# Designing a minibinder for Pneumocystis CGI121

The target is the EKC/KEOPS complex subunit CGI121 from Pneumocystis.

Target sequence: MHTFKLPNYPSEQVHIALYINIKNLQYIKNLVVSGNLGFQCAFIDASTIISFYQILAAVHNSIRNCKENELRTKNIYSEIIYSLSSTLSIIDAFEKFGITNKTENLIVIKIGGKKEQVENDLKKIINGTEIEPNDSNIEKIRDMIKIYKVKNIY

Starting binder: MKEEKLFFELMHRLSPNSSIALVNIFVEVFGEMDKEKLLEVFKKALKKFEKEGKKNDAEIVKSFIKKLKE

In silico complex, binder last:
């Protein structure tokens, strides 16, 4: 798990984890839908992401909108997913970048909390292989067919 | 890095919708945090904002193009 602070928001710890080969996707979806996760985070289908800087920019926009009372969605985590989209549709953004029935790899984002506690919380929920959240690893798992559909390039 | 700092500072200075547009351009051209690739991204963003009449955002991008070339 990568833990850092954005330059413009030094009081906010950001935790980002990348999990591949998720074995318990339906369990995670059920916890999210039922509200029984026990903590808030953002779940992003890692196969839809071209670059880690895309994630960093979405997190930055979400924190900015939260601190300026300009959230367009319910919370800071849904705002991350909204900020990934080129559309103004919250539902469309979740359908494109959120968990689907075909999701195999997850980017998980938590804002705030201690690194060790966040790591423990994620390990209890997610059955998958954690790898370094960097552009080298994102390049190996991204799905260009899905990305082109999401970007509406053709 | 200088390039990373300039990218995030530009994103912070732009209006929320223009920040999203900058990131979308970065993604569209498979941008990287190097001078040449960021110049391509910033120049495309500048043309987009000028065409859309977003003069304040366009002026901010112009200043960051200069900073990037230094």
């Amino acid at each position: 798990m990568h833990t850092f602070k954005l330059p413009n928001y030094p009081s906010e710890q950001v935790h980002i984890a990348l999990y591949i080969n998720i074995k318990n996707l339906q369990y995670i979806k059920n916890l999210v839908v039922s509200g029984n996760l026990g903590f808030q985070c953002a779940f992003i289908d890692a196969s839809t992401i071209i670059s880690f800087y895309q994630i960093l920019a979405a997190v930055h926009n979400s924190i900015r909108n939260c601190k300026e009372n300009e959230l367009r969605t319910k919370n800071i985590y849904s705002e991350i997913i909204y900020s990934l989209s080129s559309t103004l549709s919250i539902i469309d953004a979740f359908e494109k970048f959120g968990i689907t029935n075909k999701t195999e790899n997850l980017i998980v984002i938590k804002i705030g909390g201690k690194k060790e506690q966040v790591e423990n919380d994620l390990k209890k929920i997610i059955n998958g292989t954690e790898i370094e959240p960097n552009d080298s690893n994102i390049e190996k798992i991204r799905d260009m067919i899905k990305i082109y559909k999401v970007k509406n390039i053709y | 890095m200088k390039e990373e700092k300039l990218f995030f500072e530009l994103m912070h200075r732009l209006s929320p919708n223009s920040s999203i547009a900058l990131v979308n351009i970065f993604v569209e051209v498979f941008g990287e945090m190097d001078k040449e690739k960021l110049l391509e991204v910033f120049k495309k963003a500048l043309k987009k904002f000028e065409k859309e009449g977003k003069k304040n955002d366009a002026e901010i991008v112009k200043s960051f193009i200069k900073k990037l070339k230094e």

All structures and outcomes here are computed predictions, and none comes from measuring affinity.

## Helices 1 and 2 and their connecting loop

Problem: With the starting binder as the working design, what does S19H in helix 2 do?

Solution: It is expected to hurt. S19 hydrogen-bonds to target R64, whereas the histidine variant cannot be placed reliably on the target. The ring may be too large for a spot that suits a small hydroxyl.

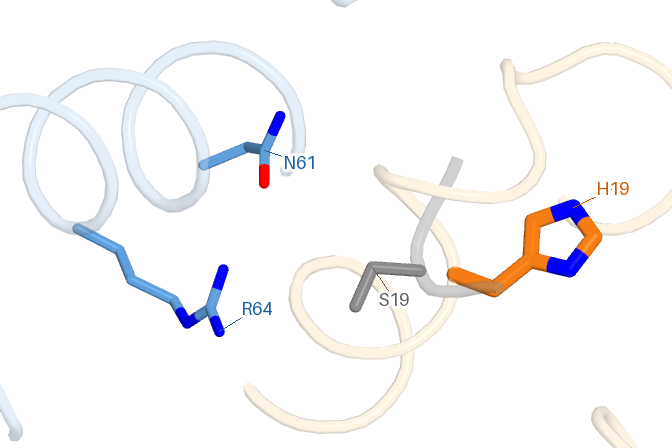
S19H near target N61 and R64, with the old side chain in gray, the new one in orange and target residues in blue. Here and below, any dashes link polar atoms that lie close in one sampled model; the text counts only contacts that most of the models share.

Problem: How does the loop mutation L14Y fare?

Solution: Predicted binding is weaker. L14 hydrogen-bonds to target R64 through its backbone, and with tyrosine the pose is uncertain. Tyrosine has the same backbone atoms, so its bulk may instead disturb the loop shape that presents them.

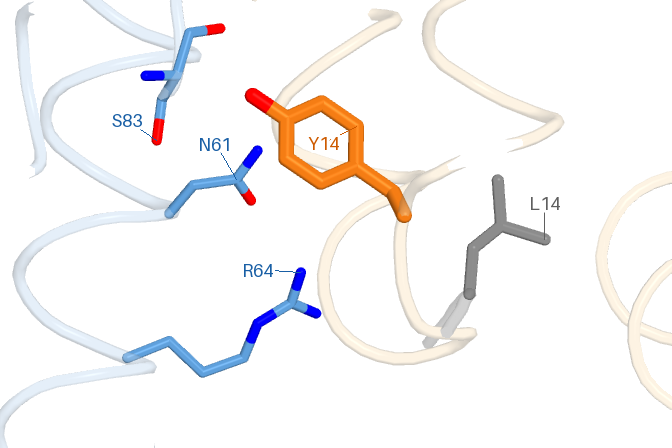
L14Y laid onto the earlier pose, with target N61, R64 and S83.

Problem: What follows from V23Y in helix 2?

Solution: This mutation is expected to hurt. V23 rests against target Q54 and A57, but no dependable complex emerges with tyrosine. A broad, rigid ring may not fit there.

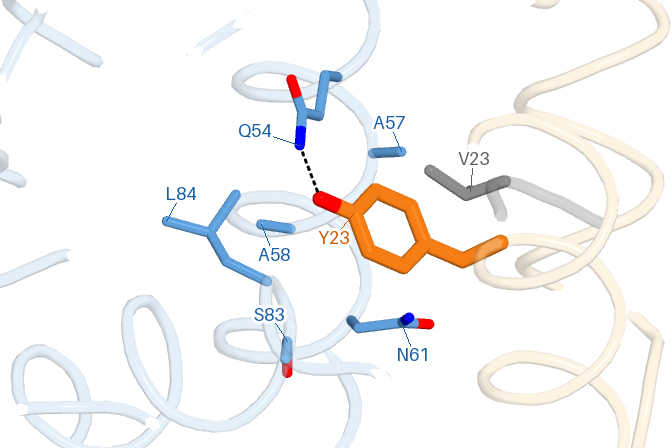
V23Y among target Q54, A57, N61, S83 and L84.

Problem: What does E4W do in helix 1?

Solution: It weakens predicted binding. E4 both lies against target Y53 and hydrogen-bonds to it, while the variant's placement is unclear. Tryptophan cannot accept hydrogen bonds as a carboxylate does, which may be the cost.

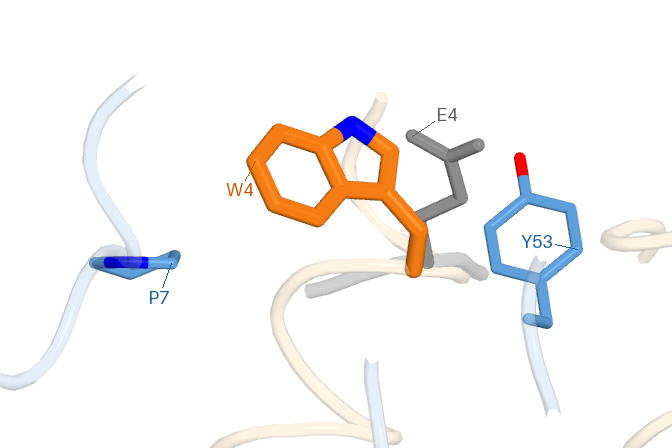
E4W beside target P7 and Y53.

Problem: How does the pair H12S/S19P compare?

Solution: Together they are expected to hurt. H12 touches target N8 and H60 and hydrogen-bonds to H60, while S19 bonds to target R64. The variant has no reliable pose. Serine shortens one side chain, and proline removes a hydroxyl and can strain a helix, so either could be responsible.

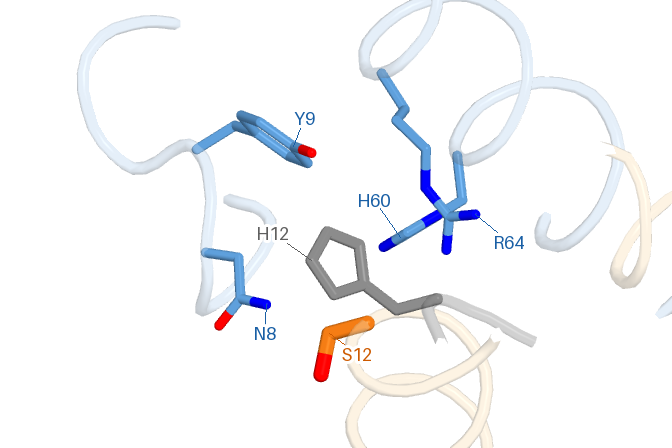
H12S with target N8, Y9, H60 and R64.

Problem: What about N17L in helix 2?

Solution: Predicted binding weakens. N17 hydrogen-bonds to target R72, and the leucine variant docks uncertainly. Leucine is similar in size but lacks the amide, suggesting that polarity matters here.

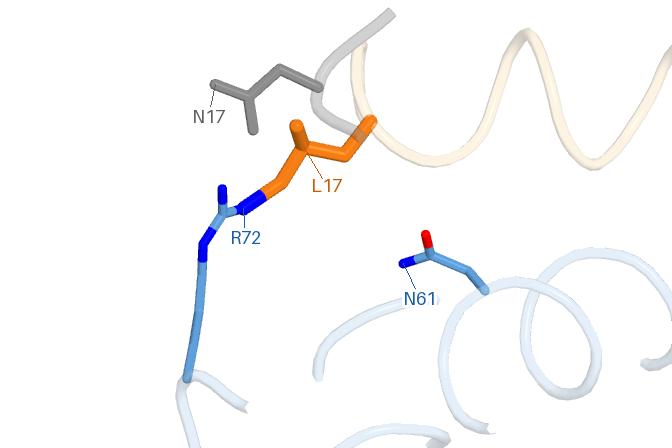
N17L near target N61 and R72.

Problem: What does H12R do in helix 1?

Solution: It is expected to hurt, so the starting binder remains the working design. Histidine's fit against target N8 and H60 gives way to an unresolved pose. A compact ring may suit this site better than a long, charged chain.

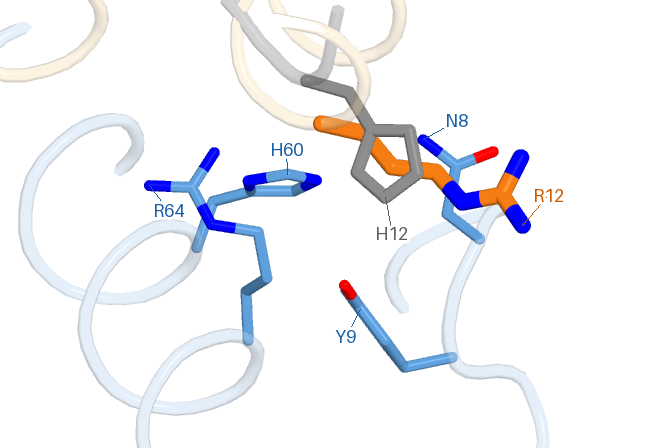
H12R with target N8, Y9, H60 and R64.

Problem: How does V23K fare in helix 2?

Solution: Predicted binding is stronger, and V23K enters the working design. Lysine gives up valine's contact with target Q54, keeps A57, and hydrogen-bonds to the target backbone at S83, L84 and S85. Its slim, flexible stem probably passes where tyrosine cannot, bringing an amino group to the carbonyl oxygens. Binder S19 also gains a hydrogen bond to target N61.

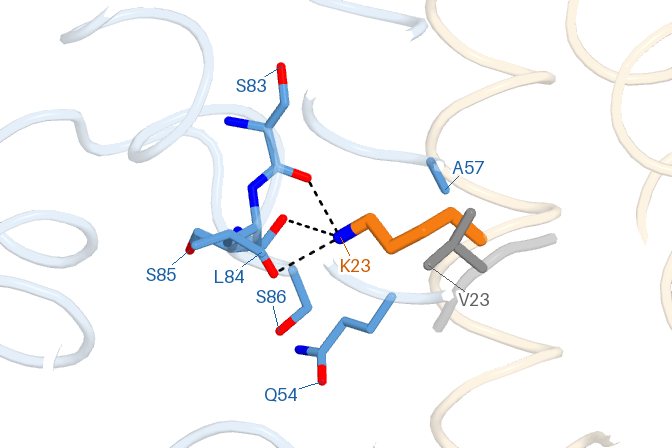
V23K among target Q54, A57, S83, L84 and S85.

Problem: What is the effect of S15Y in the loop?

Solution: Predicted binding is far weaker. S15 only grazes target R64, yet the tyrosine variant has no convincing placement. That faint contact explains little, though the loop may lack room for a ring.

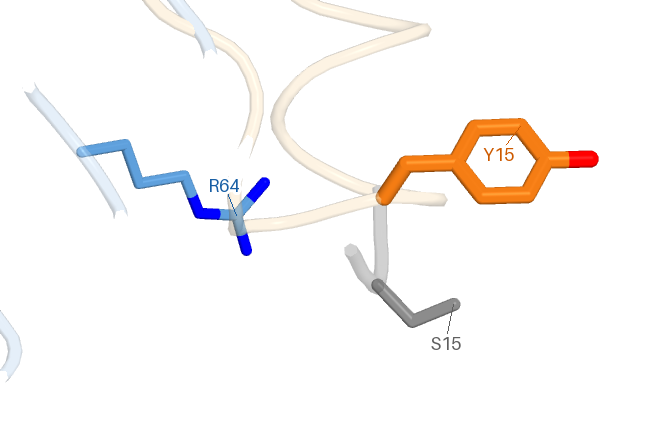
S15Y laid onto the earlier pose, beside target R64.

## Helix 2 and its flanking loops

Problem: What does E32K do in the loop after helix 2?

Solution: It is expected to help, and joins V23K in the working design. Neither residue contacts the target steadily in this round, although binder F8 gains contact with target A57. The contacts leave the result unexplained, but the charge reversal may suit nearby target E139.

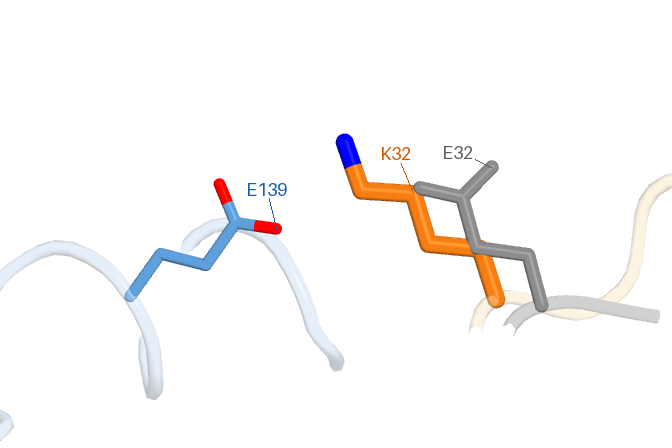
E32K with target E139.

Problem: How does I20Q in helix 2 compare?

Solution: In this working design it is expected to hurt greatly. I20 merely brushes target N61 and R72, and with glutamine the pose becomes uncertain. Such light contacts do not account for so large a loss.

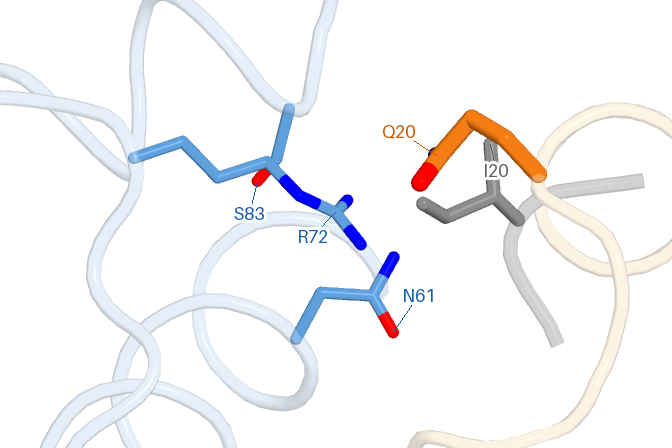
I20Q laid onto the earlier pose, with target N61, R72 and S83.

Problem: What follows from E28Y in helix 2?

Solution: Predicted binding is much weaker. A backbone hydrogen bond to target K151 is replaced by packing against target I50, and the binder shifts. Binder M1 and E4 now meet target H2, while E4 loses target Y53 and binder F8 loses target A57. The new contacts apparently do not make up for the old.

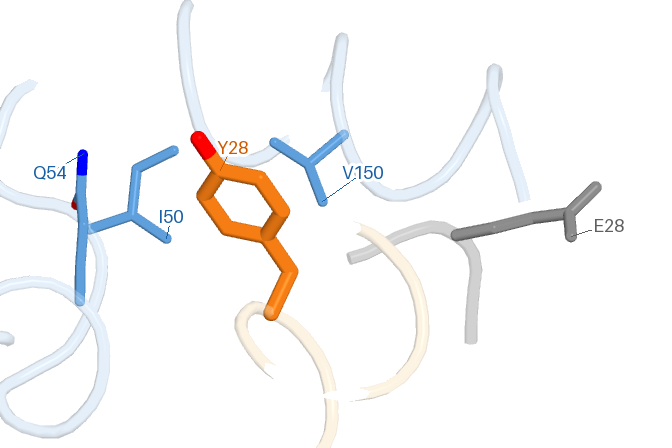
E28Y with target I50, Q54 and V150, the old binder laid onto the new pose.

Problem: What about I20V?

Solution: It is expected to hurt badly. The shorter side chain loses isoleucine's light touch on target N61 and R72, and the pose moves. Binder E4 trades target Y53 for H2 and L56, and binder F8 leaves target A57. Why one carbon matters so much is unclear.

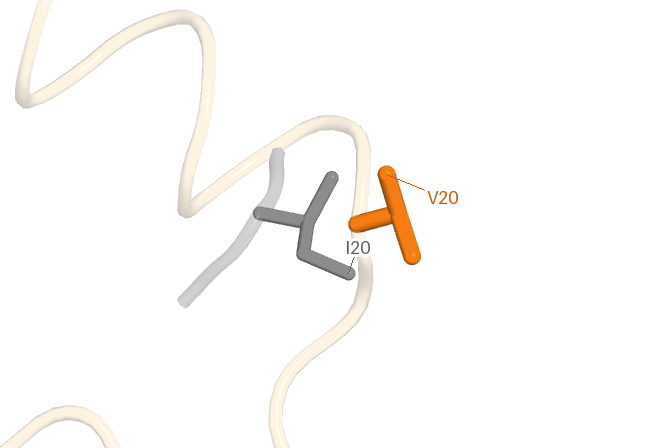
I20V, with the old binder laid onto the new pose.

Problem: How does the loop mutation L14I fare?

Solution: Far weaker binding is predicted. Leucine's backbone bonds to target R64, whereas the isoleucine variant cannot be positioned with confidence. Branching closer to the backbone may alter the loop, which, together with L14Y, suggests that leucine's particular shape matters.

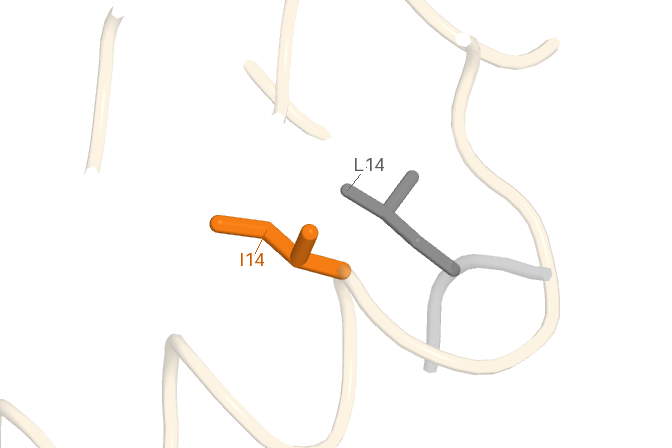
L14I in close-up.

Problem: What does the pair I20Q/F30G do?

Solution: Predicted binding is stronger, and both mutations join the working design. Where isoleucine made glancing contacts, Q20 hydrogen-bonds to target N61 and the backbone of S83 and S85, and rests on S83. G30 gives up phenylalanine's packing against target I50 and M144, only skimming I50 and Y148. The backbone of binder G31 gains a hydrogen bond to target S51, while binder H12 loses its packing against target H60.

Since I20Q alone is expected to hurt greatly, its effect depends on position 30. Glycine may let the binder settle so that the amide reaches its partners, but F30G is never tested alone.

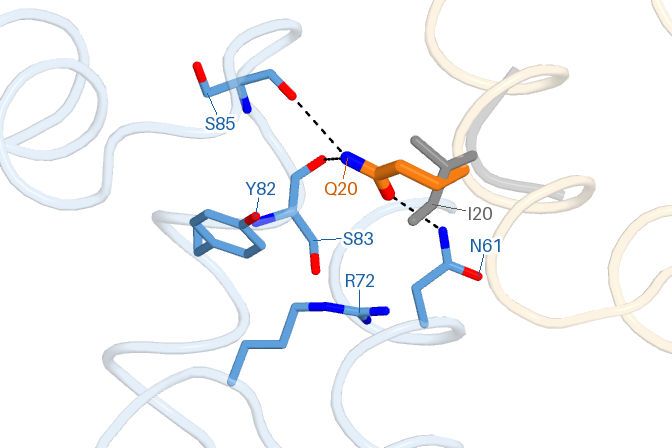
I20Q among target N61, R72, Y82, S83 and S85.

Problem: How does N24Y/K32G compare?

Solution: The pair is expected to hurt. Y24 lies against target S86 as asparagine did, and G32 loses lysine's faint contact with target E139. Binder H12 and K23 gain packing, but Q20 loses its hydrogen bond to target S85, and K23 those to target L84 and S85. These bonds may outweigh the packing, though neither mutation can be singled out.

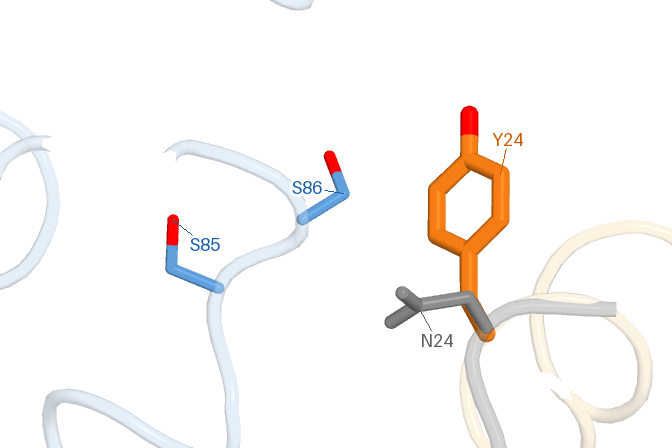
N24Y beside target S85 and S86.

## The face toward target A57 and N61

Problem: What is the effect of F8Y in helix 1?

Solution: Weaker binding is predicted. F8 sits against target L56 and A57, while tyrosine keeps only L56. The added hydroxyl probably suits this nonpolar patch poorly.

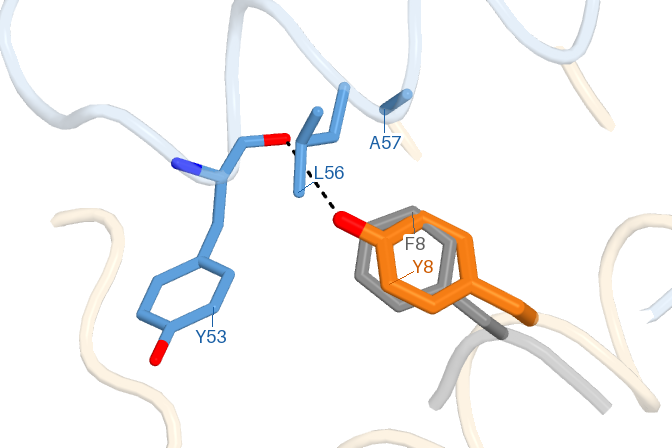
F8Y with target Y53, L56 and A57.

Problem: What does P16Y do at the start of helix 2?

Solution: It is expected to help and is carried into the working design. Proline touches target R64, whereas tyrosine lies across target N61, N65 and R72, probably offering those side chains a broader surface. Binder H12 regains its packing against target H60, although Q20 loses its bond to the backbone of target S85.

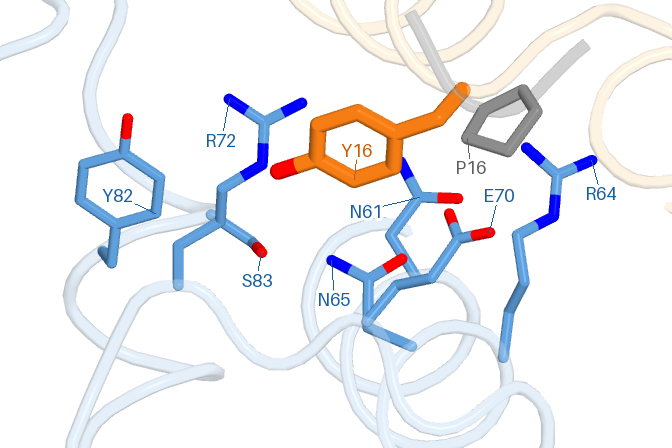
P16Y among target N61, R64, N65 and R72.

Problem: How does F7I fare in helix 1?

Solution: Predicted binding is weaker, so F7 stays. Phenylalanine reaches target A57, but isoleucine makes no lasting contact, and binder H12 loses its packing against target H60. The ring's reach may help seat the helix.

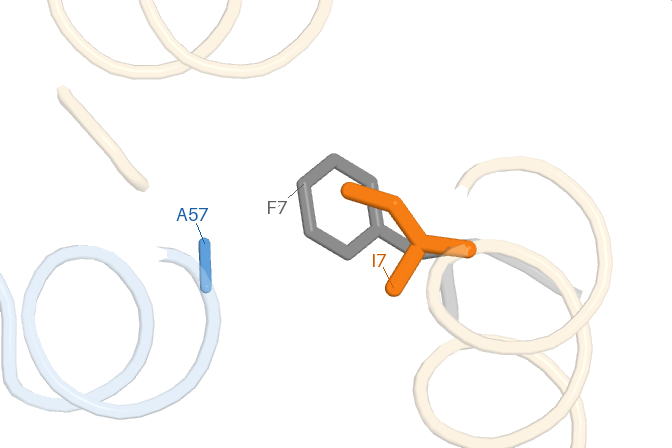
F7I near target A57.

## The whole interface

The best design in the series carries P16Y/I20Q/V23K/F30G/E32K. Its interface is modelled with confidence, and its predicted binding is far stronger than the starting binder's.

Final binder: MKEEKLFFELMHRLSYNSSQALKNIFVEVGGKMDKEKLLEVFKKALKKFEKEGKKNDAEIVKSFIKKLKE

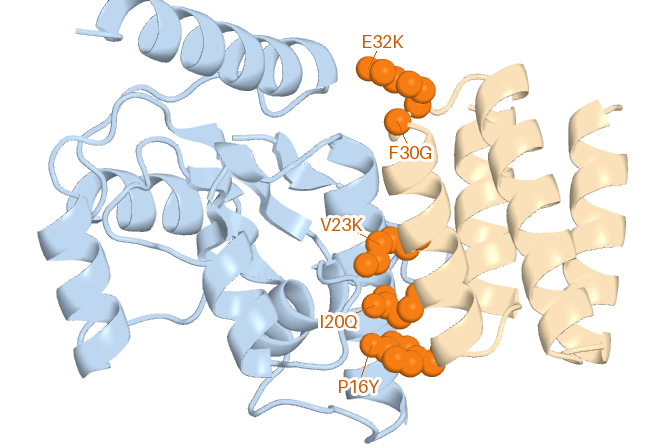
The final complex, with the target in pale blue, the binder in pale orange and side chains that differ from the start as orange spheres.

The predictions favor nonpolar packing around target Y53, L56 and A57. Phenylalanines at binder positions 7 and 8 supply it along with M11, F26 and M33, while V27 covers target I50 and Q54. Beside them, binder E4 offers a carboxylate to target Y53, and H12 a compact ring to target N8 and H60.

Along helix 2, they favor polar side chains of suitable reach: lysine at 23 for the target's S83 to S85 backbone, a small serine at 19 for target N61, and tyrosine at 16 across target N61, N65 and R72. Glutamine at 20 bonds to target N61 and S83, but is favored only in the variant that also has glycine at 30. In that loop, the G31 backbone bonds to target S51, and K32 forms a salt bridge with target E139 in the final model.

The predictions argue against replacing binder L14, whose backbone meets target R64, with tyrosine or isoleucine. They also disfavor the aromatic rings tried at 4, 15, 19, 23 and 28, leucine at 17, arginine at 12, an added hydroxyl at 8, and shorter side chains at 7 and 20.